Designing an antibody against a SnoaL-like domain

The target is a SnoaL-like domain protein from Microbacteriaceae. The site spans several strands, their neighboring loops and the edge of a helix, mixing acidic side chains with hydrophobic ones.

Target sequence: MATTETYDIYDAATVPPVVAQYMVAQGDGTDPETIAQAFTSDAHVNDEGIDYNGEDGVRAWLNKTVGESTYTTTLTGQRQDGPDKWTVIAHLEGDFPGGVVDLPFRFTLRGDKIAKLIIAF

Starting antibody Fv: VH: EVQLVESGGGLMRPGGSLKLSCAASGFTVGSYLMSWVRQTPEKRLEWVAYIMPESSTAYYADTEKGRFTISRDNAKNTLYLQLSSLKIEDTAMYYCVRQQFSLMLFEYWGQGTSVTVSS VL: DIKMTQSPSSMYASLGERVTFTCKASQDVKKYLSWFQQRPGKSPKTLIYRASNLADGVPSRFSGSGSGQDYSLTISSLEYEDMGVYFCLQERKNSATFGGGTKLELK

A model of the two together, with the target as the first chain:
Amino acid sequence: MATTETYDIYDAATVPPVVAQYMVAQGDGTDPETIAQAFTSDAHVNDEGIDYNGEDGVRAWLNKTVGESTYTTTLTGQRQDGPDKWTVIAHLEGDFPGGVVDLPFRFTLRGDKIAKLIIAF
Amino acid sequence: EVQLVESGGGLMRPGGSLKLSCAASGFTVGSYLMSWVRQTPEKRLEWVAYIMPESSTAYYADTEKGRFTISRDNAKNTLYLQLSSLKIEDTAMYYCVRQQFSLMLFEYWGQGTSVTVSS
Amino acid sequence: DIKMTQSPSSMYASLGERVTFTCKASQDVKKYLSWFQQRPGKSPKTLIYRASNLADGVPSRFSGSGSGQDYSLTISSLEYEDMGVYFCLQERKNSATFGGGTKLELK
Repeated sequence: MATTETYDIYDAATVPPVVAQYMVAQGDGTDPETIAQAFTSDAHVNDEGIDYNGEDGVRAWLNKTVGESTYTTTLTGQRQDGPDKWTVIAHLEGDFPGGVVDLPFRFTLRGDKIAKLIIAF
Repeated sequence: EVQLVESGGGLMRPGGSLKLSCAASGFTVGSYLMSWVRQTPEKRLEWVAYIMPESSTAYYADTEKGRFTISRDNAKNTLYLQLSSLKIEDTAMYYCVRQQFSLMLFEYWGQGTSVTVSS
Repeated sequence: DIKMTQSPSSMYASLGERVTFTCKASQDVKKYLSWFQQRPGKSPKTLIYRASNLADGVPSRFSGSGSGQDYSLTISSLEYEDMGVYFCLQERKNSATFGGGTKLELK
């Protein structure tokens, strides 16, 4: 990855609580239905180019992506991109090609919920 | 609309070289794990090479051992496969494939470009 | 490298039959296994990823199962459009490996 972006060191206490909670829950065995409550009813998720819209779309996406993984995740970076916009960097290590990759999670919030999430390099 | 269009195939003699192109539209080629897969005349599918997202790091099948190079040009949004020291067994339809990393999903396949190696 | 073995190389089945394809890996692939369909004259199409997840747009009559070294693809009720060759692929290791394919023909 050729990036010139600079991020602060990740600190769960300094990002919005819903962001910190989502980043933990997606990988710790939390039920997808519980995770879905963090999203607005009209939320939009784009996961590596695939769009999931609304309650049904987000639930379908969570059922595909939440659960056991062959890689470990360390949250290493954060940046506030606007009043309601945050980026968190997930450092992934595992058996996949390359073994190590940094994957940005880009949040747009509405109140205390996630209105938009883009997961893309 | 995601599209992958391969080109550059042709008829070659053993020992020759050929550069395949895969023009991508609807997405940024540098953000995805991109692959070349080939289908032999016997209809076997063979993985050829991967290139990692946001990196020049690449992996190759053992049978290619230094003969092929995968690369991309982000400015042109194009994936390449340089074929060198061609052998008759390299005869195949070559497909460009986009993968979704988080799901390990082969999302999109191009229509292929044909390479024939004969004396 | 991880070797993938598919057998048989071809099979015949009637419309409405339940059809099961098998794929065996030489090592544990931790469910990093996909199934593809190639209809006559077409490019391959992904059916199943991560052993059991149905790709979008794939009919629900297709399902995948397995773990470790042993994986299966099932068509619950064969339809005419299901003719073609079915391949498995492991991606656990950096050098991805395809199975040899099983050709499905209608009786």

H: and L: mark the antibody's heavy and light chains, each numbered sequentially, and unprefixed residues belong to the target. At the start, CDR-H3 sits against E48, F96 and V101, CDR-H2 against G98 and the C-terminal F121, and the light chain against T70, D95 and G98.

All structures and binding effects here are computed, not measured. Each candidate is built on, and compared with, the best design so far: the parent.

1. L:E91N changes a CDR-L3 glutamate that grazes P97. Predicted affinity comes out about even with the parent. The asparagine only brushes D95, so one marginal contact seems to replace another, and the edit is set aside.

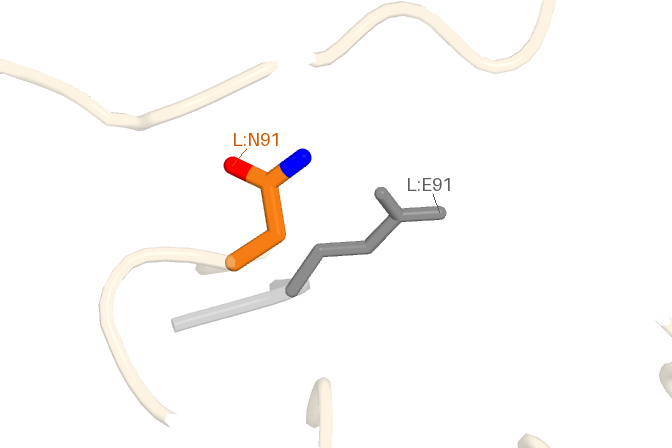
L:E91N has no target residue near enough to draw; in all close-ups, the old side chain is gray, the new one orange and the target blue. Here and below, any dashes link polar atoms that lie close in one sampled model; the text counts only contacts that most of the models share.

2. H:S31K replaces a CDR-H1 serine with no steady target contact. Under this edit, the modelled interface becomes neither stronger nor weaker. Lysine finds no lasting partner either, which probably explains the indifference. The parent stays.

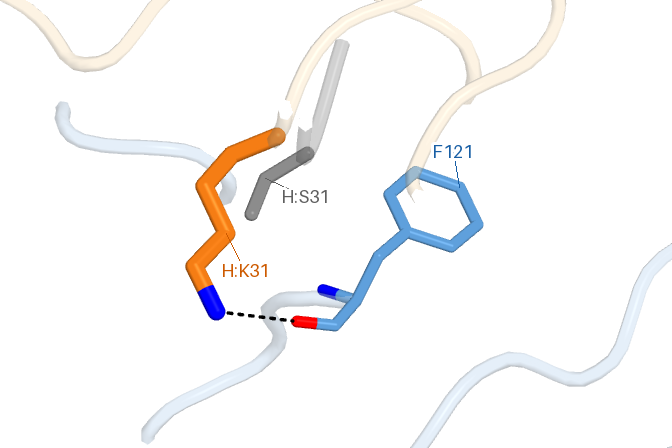
H:S31K is shown with target F121.

3. H:S55R changes a CDR-H2 serine with no steady contact, while L:R92W removes a CDR-L3 arginine salt-bridged to D95. With both installed, the antibody is predicted to be a roughly equivalent binder. H:R55 skims V100, and L:W92 gives up the salt bridge to rest on T70. New packing may offset the lost charge pair, but neither edit is tested alone, and neither is kept.

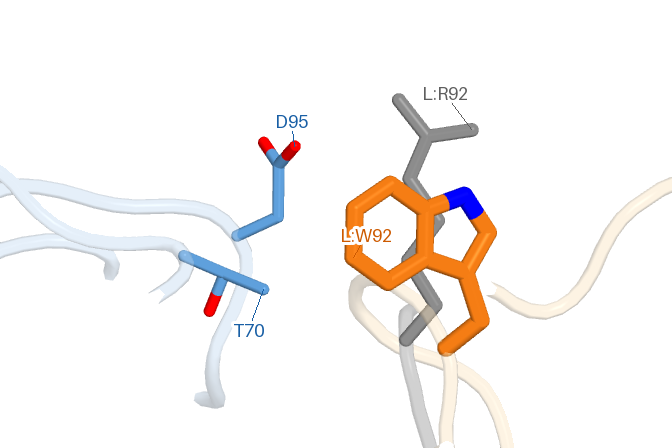
L:R92W is shown with target T70 and D95.

4. L:R50E reverses the charge of a CDR-L2 residue that lightly touches K64 and E68. The predicted effect is to weaken binding, and the edit is dropped. No reliable bound structure emerges, so repulsion from E68 on this acidic target is only a plausible guess.

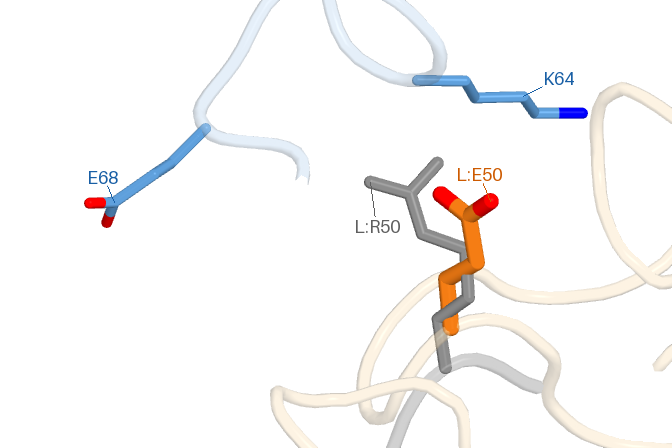
L:R50E is shown with target K64 and E68.

5. H:E54Q, H:F101I and L:Y32W arrive together. H:E54 in CDR-H2 lies against F121, and L:Y32 in CDR-L1 against T70. H:F101 in CDR-H3 packs against F96, V101 and F121 while its backbone hydrogen-bonds to E48. The result is probably a better binder, by prediction, and becomes the parent. H:Q54 adds a hydrogen bond to the F121 backbone, H:I101 keeps the phenylalanine's partners, and L:W32 hydrogen-bonds to T70 while spreading onto Y71 and D95. Removing an acid near the target's C-terminus and broadening an aromatic surface could both help, but the credit cannot be divided.

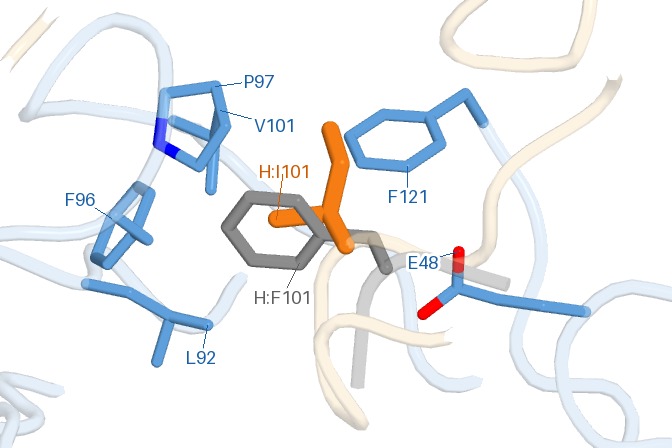
H:F101I is shown with target E48, L92, F96, P97, V101 and F121.

6. H:S102N alters a CDR-H3 serine that hydrogen-bonds to E48 through both backbone and side chain. Against the parent, the computed binding outcome is a wash. Asparagine keeps the backbone bond, trades the other for bonds to D47 and Y71, and touches L103. Meanwhile, L:R50 loses a bond to the K64 backbone. Gains and losses seem to cancel, and serine stays.

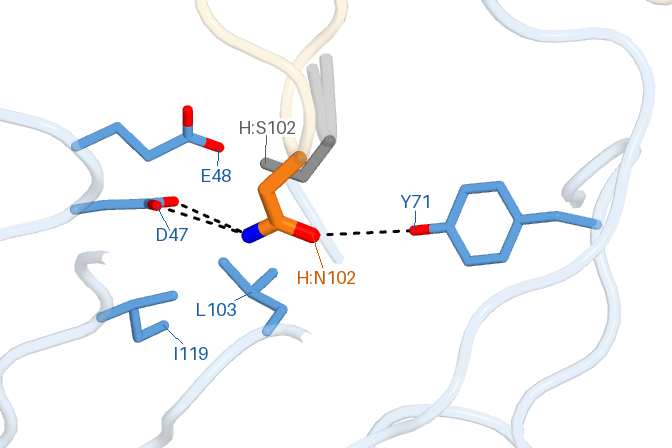
H:S102N is shown with target D47, E48, Y71, L103 and I119.

7. L:R92Y replaces the arginine that packs against D95 and forms a salt bridge with it. Predicted affinity comes out far behind the parent, with no dependable pose to inspect. Losing the salt bridge may contribute, yet candidate 3 tolerates that loss. That design has a different ring, an accompanying edit and an earlier parent, any of which might compensate. Arginine is retained.

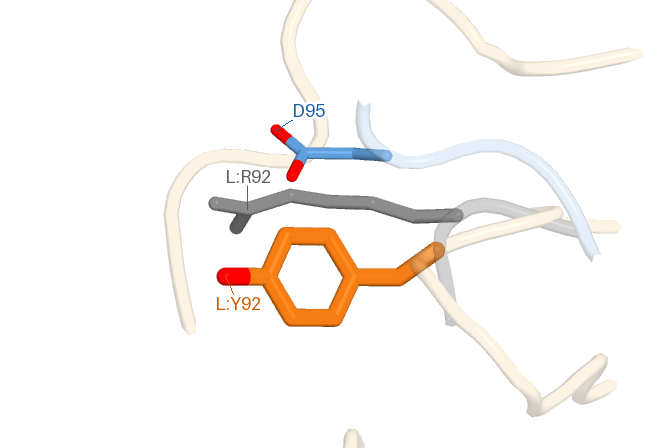
L:R92Y is shown with target D95.

8. H:Y50F removes a hydroxyl from CDR-H2, and L:E91N returns alongside it. Both old residues rest against P97 in this parent. Under the pair, the interface is predicted to become stronger, and both edits carry forward. H:F50 stays on P97, L:N91 only grazes D95 and P97, and L:W32 leaves Y71. The contacts do not explain the gain, though a less polar setting may suit the proline. L:E91N alone is neutral in candidate 1, but the different parent prevents crediting H:Y50F outright.

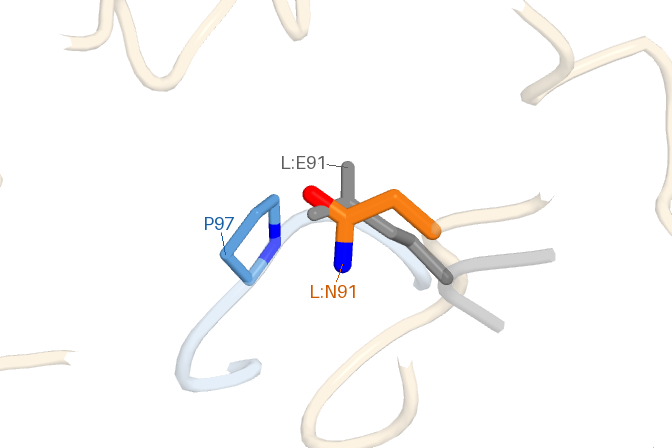
L:E91N is shown with target P97.

9. H:Q54L, H:I101V and H:L105I change, respectively, the glutamine bonded to F121, the isoleucine against F96 and F121, and a CDR-H3 leucine without steady contact. With these installed, the antibody is expected to bind about equally well. H:L54 keeps the packing but loses the hydrogen bond, H:V101 touches F96, V101 and F121, and H:I105 finds no partner. Preserved hydrophobic contact may be enough to hold level. The parent is unchanged.

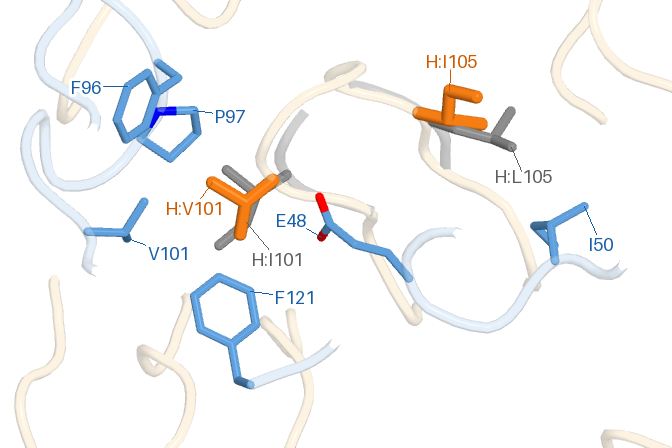
H:I101V and H:L105I are shown with target E48, I50, F96, P97, V101 and F121.

10. H:S102T adds a methyl group to the serine that grips E48. This strengthens predicted binding, making a new parent. Threonine keeps both the backbone and side-chain bonds to E48 and also packs against Y71. Unlike asparagine, it adds contact without giving up the hydroxyl, a likely reason for the gain.

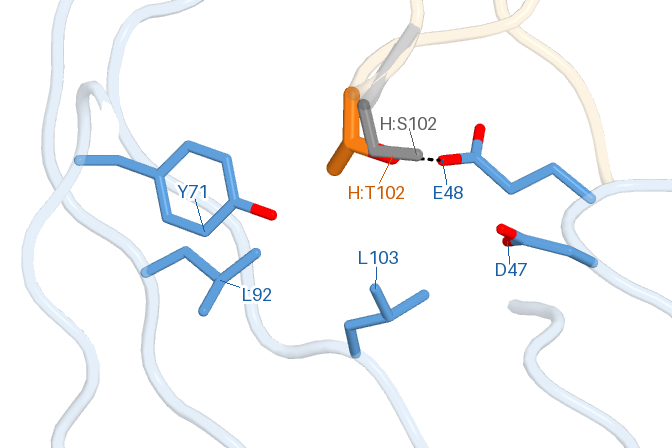
H:S102T is shown with target D47, E48, Y71, L92 and L103.

11. H:S31I and H:P53A change two neighbors of F121: the CDR-H1 serine now brushes it, and the CDR-H2 proline packs against it. The prediction points to a worse binder, so both are discarded. Each new side chain touches F121, but H:Q54 loses its bond to that residue's backbone. Added bulk or a loop loosened by losing proline might disturb the fit.

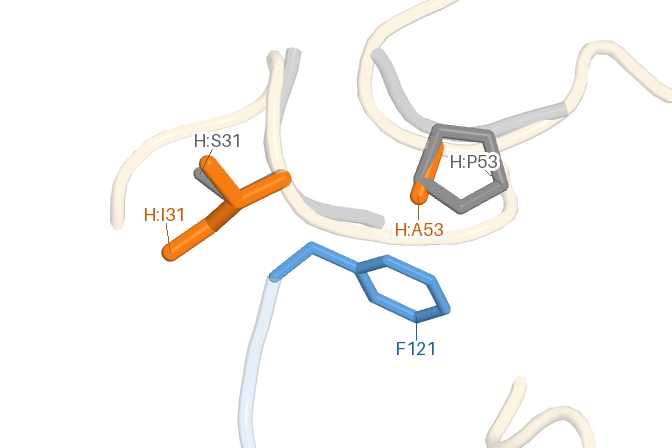
H:S31I and H:P53A are shown with target F121.

12. H:P53K and H:Q54V replace adjacent residues that pack against F121, the glutamine also bonding to its backbone. Relative to the parent, the predicted binding outcome is a large loss, and neither is kept. No trustworthy pose results. Since candidate 9 tolerates losing the glutamine and candidate 11 also removes the proline, suspicion falls on H:P53K, though it is never isolated.

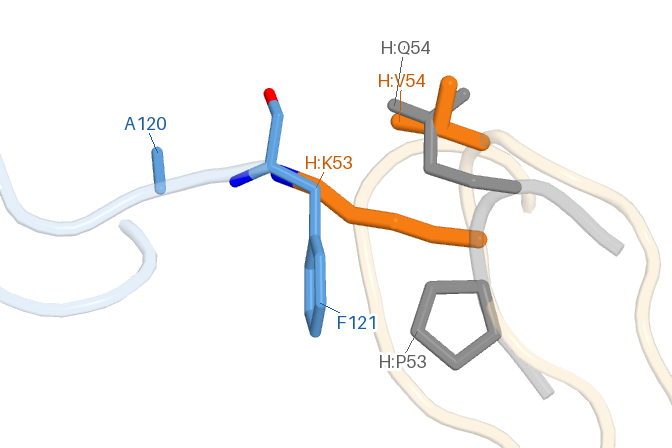
H:P53K and H:Q54V are shown with target A120 and F121.

13. H:I101Y puts a ring back at the CDR-H3 position that contacts F96 and F121. Predicted affinity falls far behind the parent, and isoleucine stays. Tyrosine keeps the E48 bond, touches F96, P97, V101 and F121, and hydrogen-bonds to the P97 backbone. However, H:L33 loses P97, H:M52 loses G98 and H:T102 loses Y71. Phenylalanine fits in the starting design, so the extra hydroxyl, or a ring in this altered setting, may push neighbors out of place.

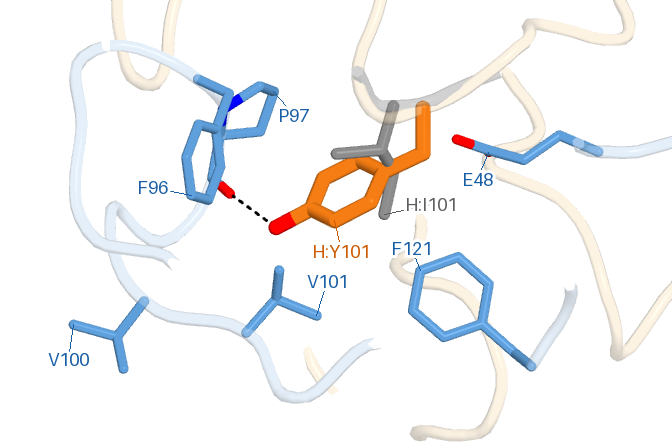
H:I101Y is shown with target E48, F96, P97, V100, V101 and F121.

14. H:M104G removes a CDR-H3 side chain with no steady target contact in the parent. Under this edit, the modelled interface becomes stronger, and glycine is kept. It makes no steady contact either, but H:F50 gains G98, H:Q100 gains I50 and H:I101 gains V101. Some contacts go, including a salt bridge from L:D56 to K64. The benefit looks indirect, perhaps from extra room or flexibility that lets the loop settle.

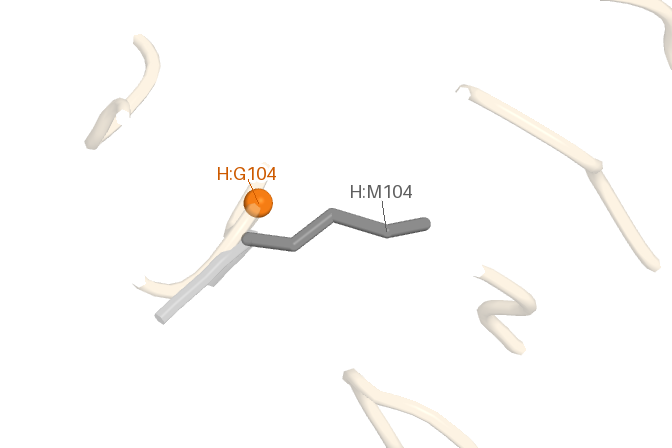
H:M104G is shown with no target residue close enough to draw.

Candidate 14 is the best overall, with a confidently modelled interface and far better predicted binding than the start. It carries H:Y50F, H:E54Q, H:F101I, H:S102T, H:M104G, L:Y32W and L:E91N.

Final sequence: VH: EVQLVESGGGLMRPGGSLKLSCAASGFTVGSYLMSWVRQTPEKRLEWVAFIMPQSSTAYYADTEKGRFTISRDNAKNTLYLQLSSLKIEDTAMYYCVRQQITLGLFEYWGQGTSVTVSS VL: DIKMTQSPSSMYASLGERVTFTCKASQDVKKWLSWFQQRPGKSPKTLIYRASNLADGVPSRFSGSGSGQDYSLTISSLEYEDMGVYFCLQNRKNSATFGGGTKLELK

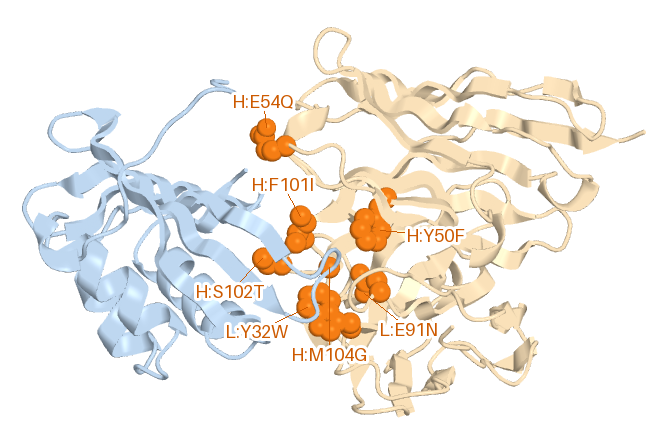
The final complex shows the target in pale blue, the antibody in pale orange and the changed side chains as orange spheres.

So what does this target want? The predictions favor a CDR-H3 that holds E48 with hydrogen bonds from H:Q100, H:I101 and H:T102. That loop does best with a branched hydrophobic residue at H:101 against F96, V101 and F121, threonine at H:102 and glycine at H:104.

Around F121, they favor H:P53 for packing, with H:S31 and H:Q54 bonding to the target backbone. The D95 to G98 loop suits aromatic and hydrophobic cover from L:W32, H:L33, H:F50, H:M52 and H:Y59, with L:R92 pairing with D95 and L:K93 bonding backbone to backbone.

The predictions argue against glutamate at L:50, tyrosine at L:92 or H:101 and, less certainly, replacing H:P53. Extra contacts at one position are worth having only if the neighbors still fit.